Mutating a minibinder against the ARAP2 PH domain

The target is a PH domain from human ARAP2 (Arf-GAP with Rho-GAP domain, ANK repeat and PH domain-containing protein 2).

Target sequence: TPEKCGYLELRGYKAKIFTVLSGNSVWLCKNEQDFKSGLGITIIPMNVANVKQVDRTVKQSFEIITPYRSFSFTAETEKEKQDWIEAVQQSIA

Its site is a patch of strands and adjoining loops, met by a helical minibinder of 65 residues.

Starting binder: NKWREKNIKEPLKLLKEVKKAPKVSKKEILYVKEMLQIIKENPDVHSPEPFKDLKDIKKDLLARQ

Co-folded model of the target and the binder:
């Protein structure tokens, strides 16, 4: 039962990525069907990651920063961006 | 299931290999460990090679020689 899910643009990918916040992890999947099948691009354990709003020149963007790499997401609206940031921040315990 | 048995053994091997890499930080080791723990404990992860990034991360971390 994910707390939040939906498609977001991810830097480096042509198609939008089905992004799922569940528990204290964020799952990145090619599409919703892959998520339901237990297939994914990666899982981000948020207890070892942070979320940040990216600079103003890239609208509706936020980052999830891990020790290994950063993931740059773009939402369709500022509200969707803020909703994602708040949801991810709540998952960080 | 064959995938789960393999991925239990592979996590232990991966951690051993990553700890030997001279440029891998303690935080990066912890990140990989937490990824592997989530995969191990999540019943919805049941297909072969469910997260391609794990293979890429392993390869990248080991190539930092």
């Amino acid at each position: 039962t994910p707390e939040k899910c939906g498609y977001l643009e991810l830097r480096g990918y042509k198609a939008k990525i089905f992004t799922v916040l569940s528990g204290n992890s964020v799952w990145l999947c090619k599409n919703e069907q892959d998520f339901k099948s237990g297939l994914g691009i990666t899982i981000i354990p948020m207890n070892v990651a942070n979320v940040k709003q990216v600079d103003r020149t890239v609208k509706q963007s936020f980052e999830i920063i891990t020790p290994y790499r950063s993931f740059s997401f773009t939402a369709e609206t500022e509200k969707e961006k803020q909703d994602w940031i708040e949801a991810v921040q709540q998952s960080i315990a | 299931n064959k995938w789960r048995e393999k991925n239990i053994k592979e996590p232990l091997k991966l951690l051993k290999e990553v700890k030997k890499a001279p440029k891998v930080s303690k935080k990066e080791i912890l990140y990989v460990k937490e990824m592997l723990q989530i995969i191990k404990e999540n019943p919805d992860v049941h297909s072969p090679e469910p997260f391609k990034d794990l293979k890429d991360i392993k390869k990248d971390l080991l190539a930092r020689q």

On the target, W27, I41, T42, I43 and P45 form a largely hydrophobic strand surface, bordered by the G38–G40 loop and by loops carrying N47, V48 and T66–R69. The binder's second helix lays Y31 against target P45, V48 and T66–Y68, and I38 against target S25, I43 and P45. The following loop reaches target W27, and the third helix covers target T42 and Y68. All structures here are models, and the effects on binding are estimates that no experiment has tested.

Each round mutates the incumbent, the best binder so far.

Round 1 tries D53L/R64F, and predicted affinity is essentially unchanged. Binder D53 hydrogen-bonds to target T42, whereas leucine leans on target Y68. Position 64 goes from grazing that tyrosine to having no lasting contact. The binder shifts, losing its D60 hydrogen bond to target Y68, while its S47 and E49 gain bonds to the target's I41 backbone and T42, respectively. Gains may offset losses, and the starting design stays.

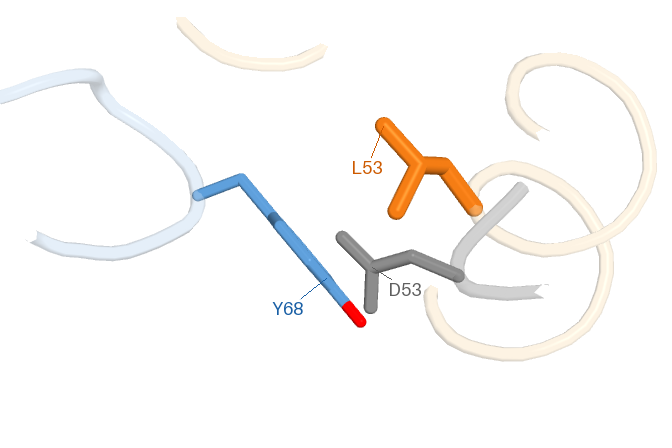
D53L beside target Y68, with the old binder laid onto the new pose, the old side chain gray, the new one orange and the target blue. Dashes in these pictures mark polar contacts in a single prediction; the text goes by what most predictions agree on, which may be fewer bonds.

Round 2, D60P/R64Q, ranks far worse. Binder D60 packs against and hydrogen-bonds to target Y68, which R64 only brushes, and the variant cannot be placed reliably. Proline lacks a backbone amide hydrogen and may disrupt the third helix, though its effect is not isolated.

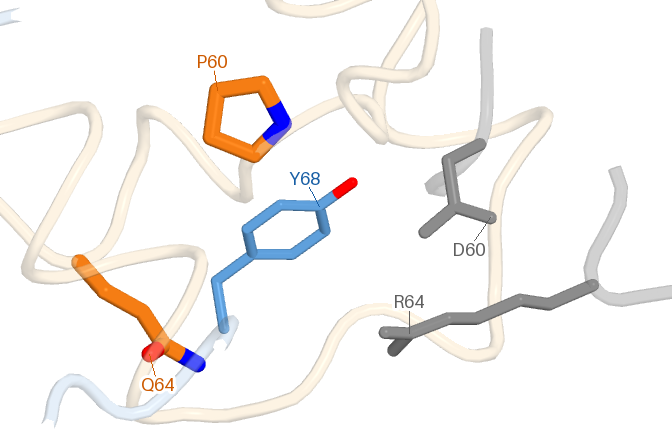
D60P/R64Q near target Y68, with the variant laid onto the earlier pose.

With E34S/K58A in round 3, predicted affinity rises. Binder E34 lies against target P45, N47 and V48. Serine keeps the P45 contact and the hydrogen bond to N47 while giving up the other packing. A small neutral group may make that bond more cheaply than a flexible carboxylate beside hydrophobic residues. Binder position 58 has no regular target contact either way, but alanine could contribute by favoring the helix. Both mutations carry forward.

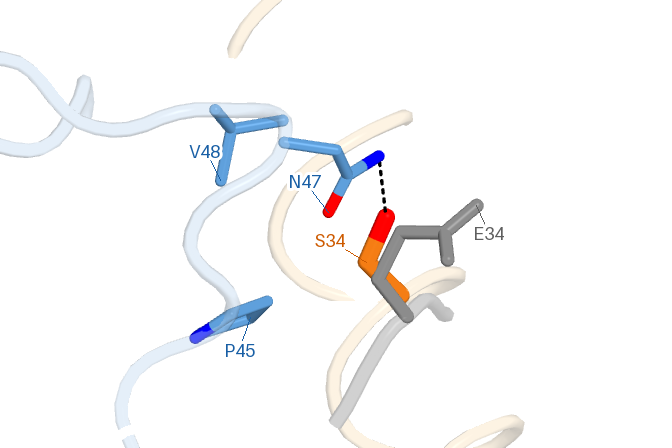
E34S with target P45, N47 and V48.

Round 4 brings L30E/M35Q, which is expected to hurt. Binder position 30 still touches target V48, and glutamine keeps methionine's contact with target P45 while adding hydrogen bonds to target T42 and the I43 backbone. Those bonds may not repay the cost of stripping water from polar groups on a hydrophobic surface.

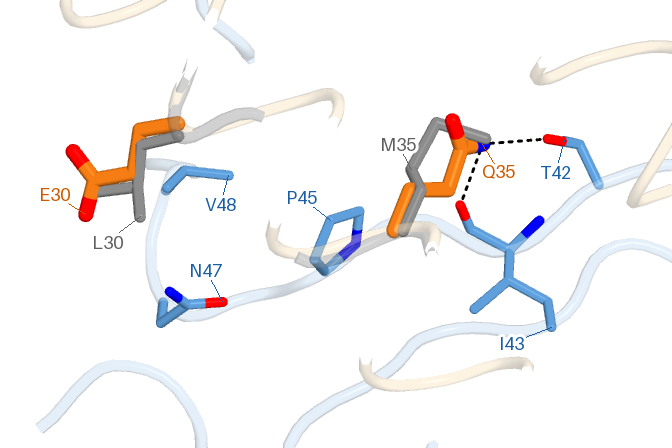
L30E/M35Q with target T42, I43, P45 and V48.

In round 5, M35F/I38F, predicted affinity falls sharply. Both original side chains rest on target P45, with binder I38 also reaching target S25 and I43. No dependable binding mode emerges with the phenylalanines, perhaps because rigid rings a helical turn apart crowd the strands.

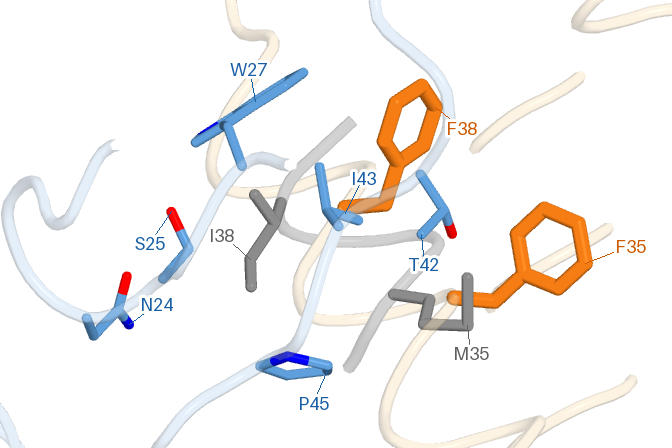
M35F/I38F laid onto the earlier pose, near target S25, W27, I43 and P45.

Round 6 tests L30Y/I57Y and ranks much worse. Binder L30 sits against target V48 and binder I57 against target Y68, but the variant's placement is uncertain. Either tyrosine could be too bulky for the space an aliphatic side chain occupies.

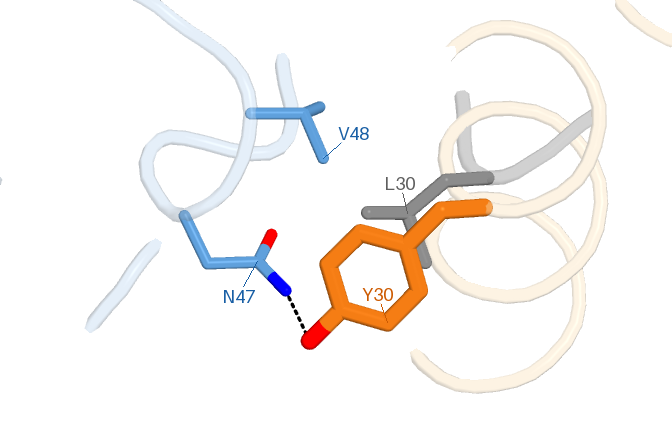
L30Y beside target N47 and V48.

For N42E/D60L in round 7, predicted affinity decreases. Binder position 42 stays on target W27, and leucine at 60 still meets target Y68 but cannot hydrogen-bond to it. Elsewhere, binder Y31 loses target P67, binder P50 loses target G40, and binder D53 loses a salt bridge to target R69. This wider loosening may matter more than the D60 bond, which round 1 loses at no net cost.

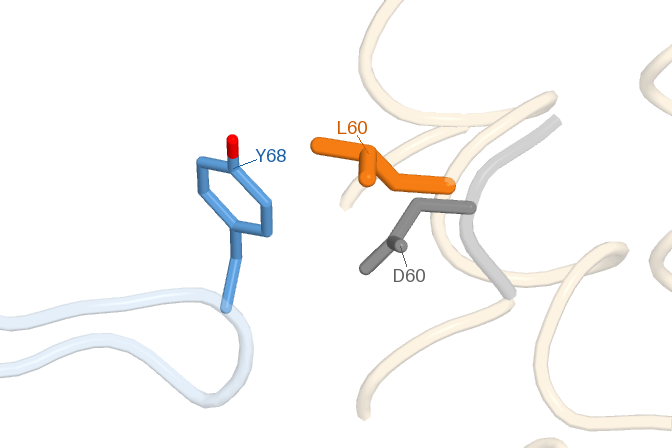
D60L beside target Y68.

Round 8, N42V/E49M, ranks about level with the incumbent, which stays. Valine preserves the contact with target W27, while binder position 49 moves from target I41 to G40. Binder V45 and P50 lose packing, and binder H46 loses a backbone hydrogen bond to target G38, suggesting that this stretch tolerates some rearrangement.

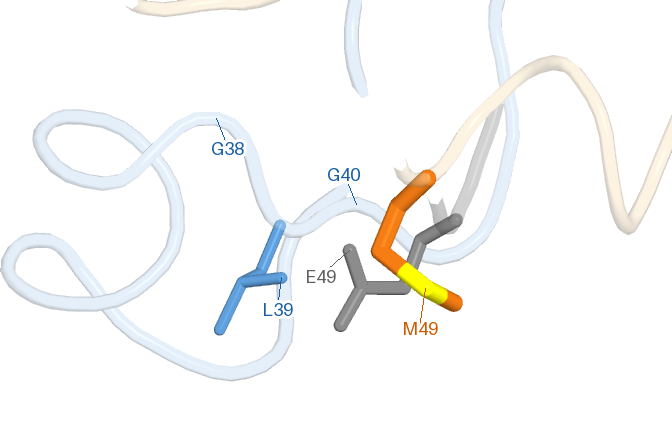
E49M near target G38, L39 and G40, with the old binder laid onto the new pose.

Round 9 introduces K27W/I38W, and predicted affinity drops steeply. In the incumbent, K27 rests on target P67 and I38 on the strands, whereas the variant has no convincing pose. As in round 5, a ring at 38 is a plausible source of crowding.

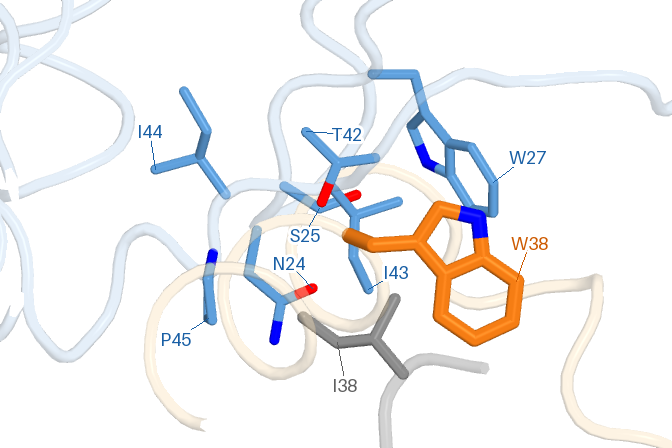
I38W laid onto the earlier pose, near target S25, W27, I43 and P45.

In round 10, S34Y/I38W is expected to hurt badly. It replaces the small serine bonded to target N47 along with the isoleucine on the strands, and again the complex cannot be modeled with confidence. An aromatic at binder position 38 is common to rounds 5, 9 and 10, although each has another bulky substitution that could share the blame.

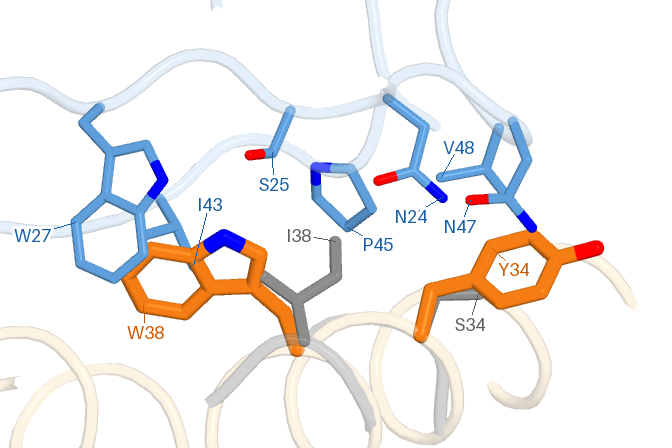
S34Y/I38W laid onto the earlier pose, near target W27, I43, P45 and N47.

Round 11 makes E49L/P50V, and predicted affinity increases. Leucine touches target I41 as glutamate does. Binder P50 meets only target G40, while valine extends to T42 and I43 as well. The broader hydrophobic coverage is a likely explanation, though removing a charge or a proline could also count. This variant becomes the incumbent.

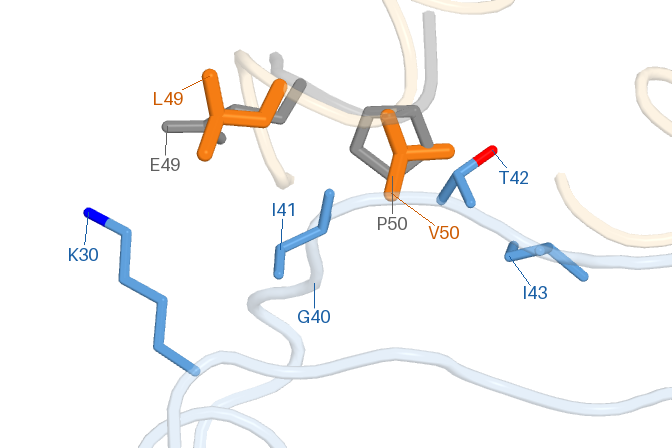
E49L/P50V with target G40, I41, T42 and I43.

V18L/V50I, in round 12, ranks better. With one more carbon, isoleucine keeps valine's contacts and adds target W27 and I41, and binder I38 now reaches W27 too. The two isoleucines appear to complete a hydrophobic cluster around target W27 and I43. Binder position 18, in the first helix, makes no persistent target contact before or after, but an effect through the fold is possible. Both mutations are kept.

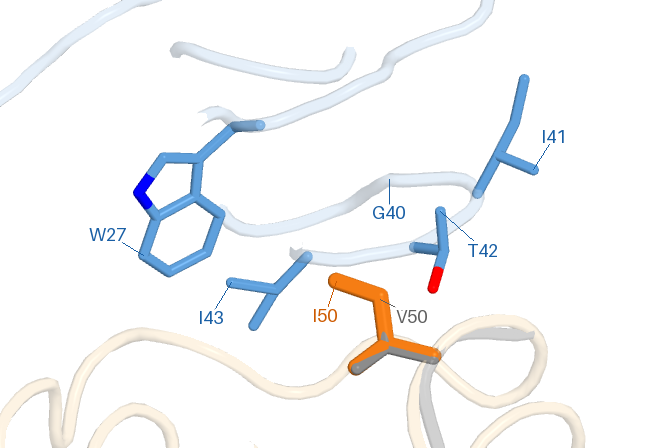
V50I with target W27, G40, I41, T42 and I43.

Round 13 tries Y31M/D44E, with little change in predicted affinity. Methionine retains the tyrosine's contacts with target V48, T66 and Y68 but lets go of P45 and P67. Either acid at binder position 44 only skims target G38. A flexible hydrophobic chain seems able to stand in for the ring, but the incumbent remains.

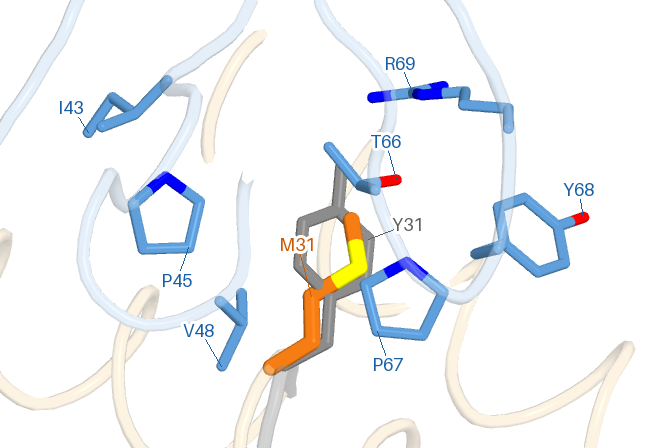
Y31M with target P45, V48, T66, P67 and Y68.

Round 14, V45K/L49D, ranks about the same and is not adopted. Lysine keeps valine's contact with target W27, adds target G38 and hydrogen-bonds to the backbone of target F35. Binder M35 and I39 gain target I43, while binder H46 loses its bond to the target S37 backbone and its packing on G38, so the exchange may be even. Binder position 49 is by now marginal as either leucine or aspartate, which hints that position 50 matters more in round 11.

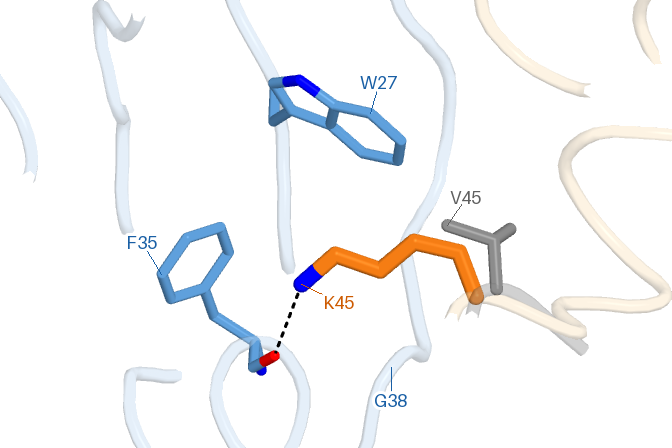
V45K with target W27, F35 and G38.

With I38L/H46Y in round 15, predicted affinity falls. Leucine holds target S25, I43 and P45 but misses W27. Tyrosine keeps the backbone-to-backbone bond with target G38, yet loses histidine's packing there and its bond to the target S37 backbone. Altered branching at 38 and a larger ring at 46 may each loosen the fit, and their effects cannot be separated.

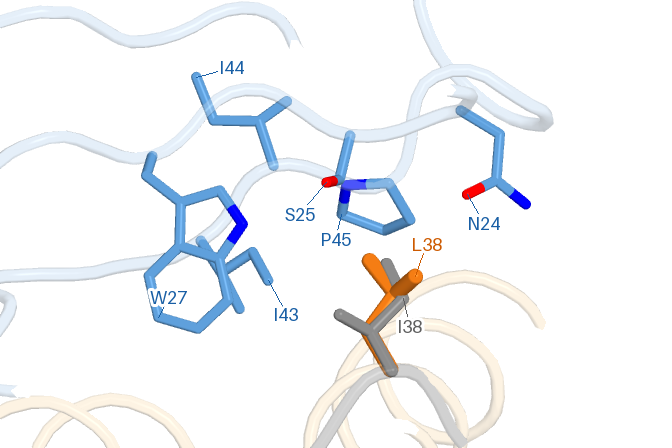
I38L with target S25, W27, I43 and P45.

Round 16 pairs L30E/M35Y and leaves predicted affinity roughly where it is, so the incumbent stands. Glutamate maintains the contact with target V48. Tyrosine trades target P45 for I43 and hydrogen-bonds to T42 and the I43 backbone, while binder I38 and D53 lose their packing on target W27 and T42, respectively. Round 4 has L30E and the same new bonds yet ranks worse, so tyrosine may suit position 35 better than glutamine, although the incumbents differ.

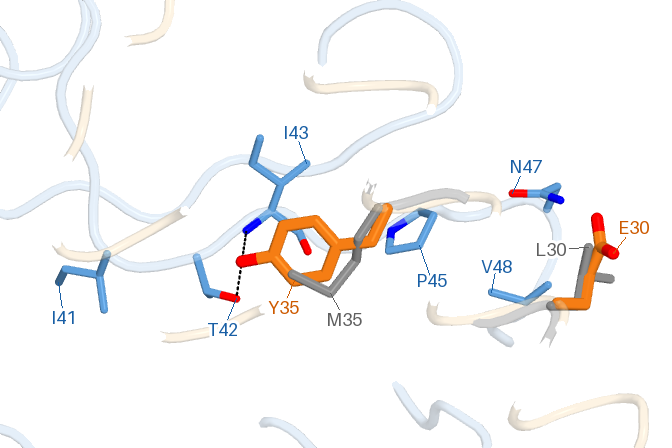
L30E/M35Y with target T42, I43, P45 and V48.

The best design overall comes from round 12. It carries V18L/E34S/E49L/P50I/K58A relative to the start, ranks far better than it, and has a confidently predicted interface.

Final binder: NKWREKNIKEPLKLLKELKKAPKVSKKEILYVKSMLQIIKENPDVHSPLIFKDLKDIAKDLLARQ

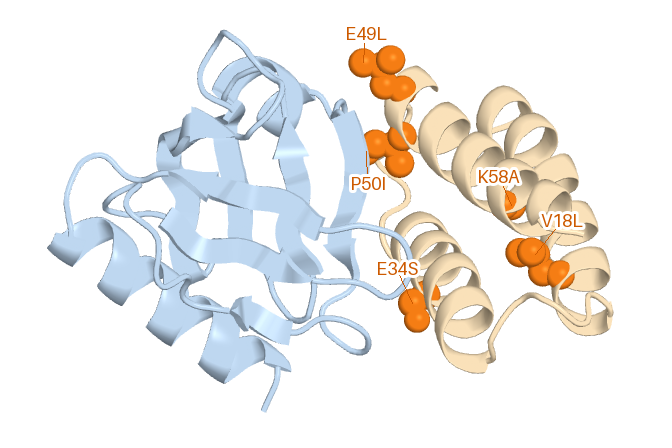
The final complex, with the target pale blue, the binder pale orange and side chains that differ from the start as orange spheres.

The predictions favor a binder that covers the target's W27, I43 and P45 with branched aliphatic side chains, with isoleucine the best tried at both binder positions 38 and 50. They favor a small polar residue at 34, bonded to target N47, and hydrophobic bulk at 31, where tyrosine and methionine both serve against target V48 and Y68. Binder L30 and M35 extend that packing. Around it, binder H46 and S47 bond to the target backbone, binder D53 engages target T42 and R69, and binder I57, D60 and L61 surround target Y68. Binder positions 44, 45 and 49 appear tolerant.

The changes to avoid, bearing in mind that each is seen only as part of a pair, are aromatics at binder position 38, tyrosines at 30 and 57 together, and proline or leucine at 60. Extra hydrogen bonds alone do not ensure higher predicted affinity on this surface, where the models tend to prefer close hydrophobic packing without excess bulk.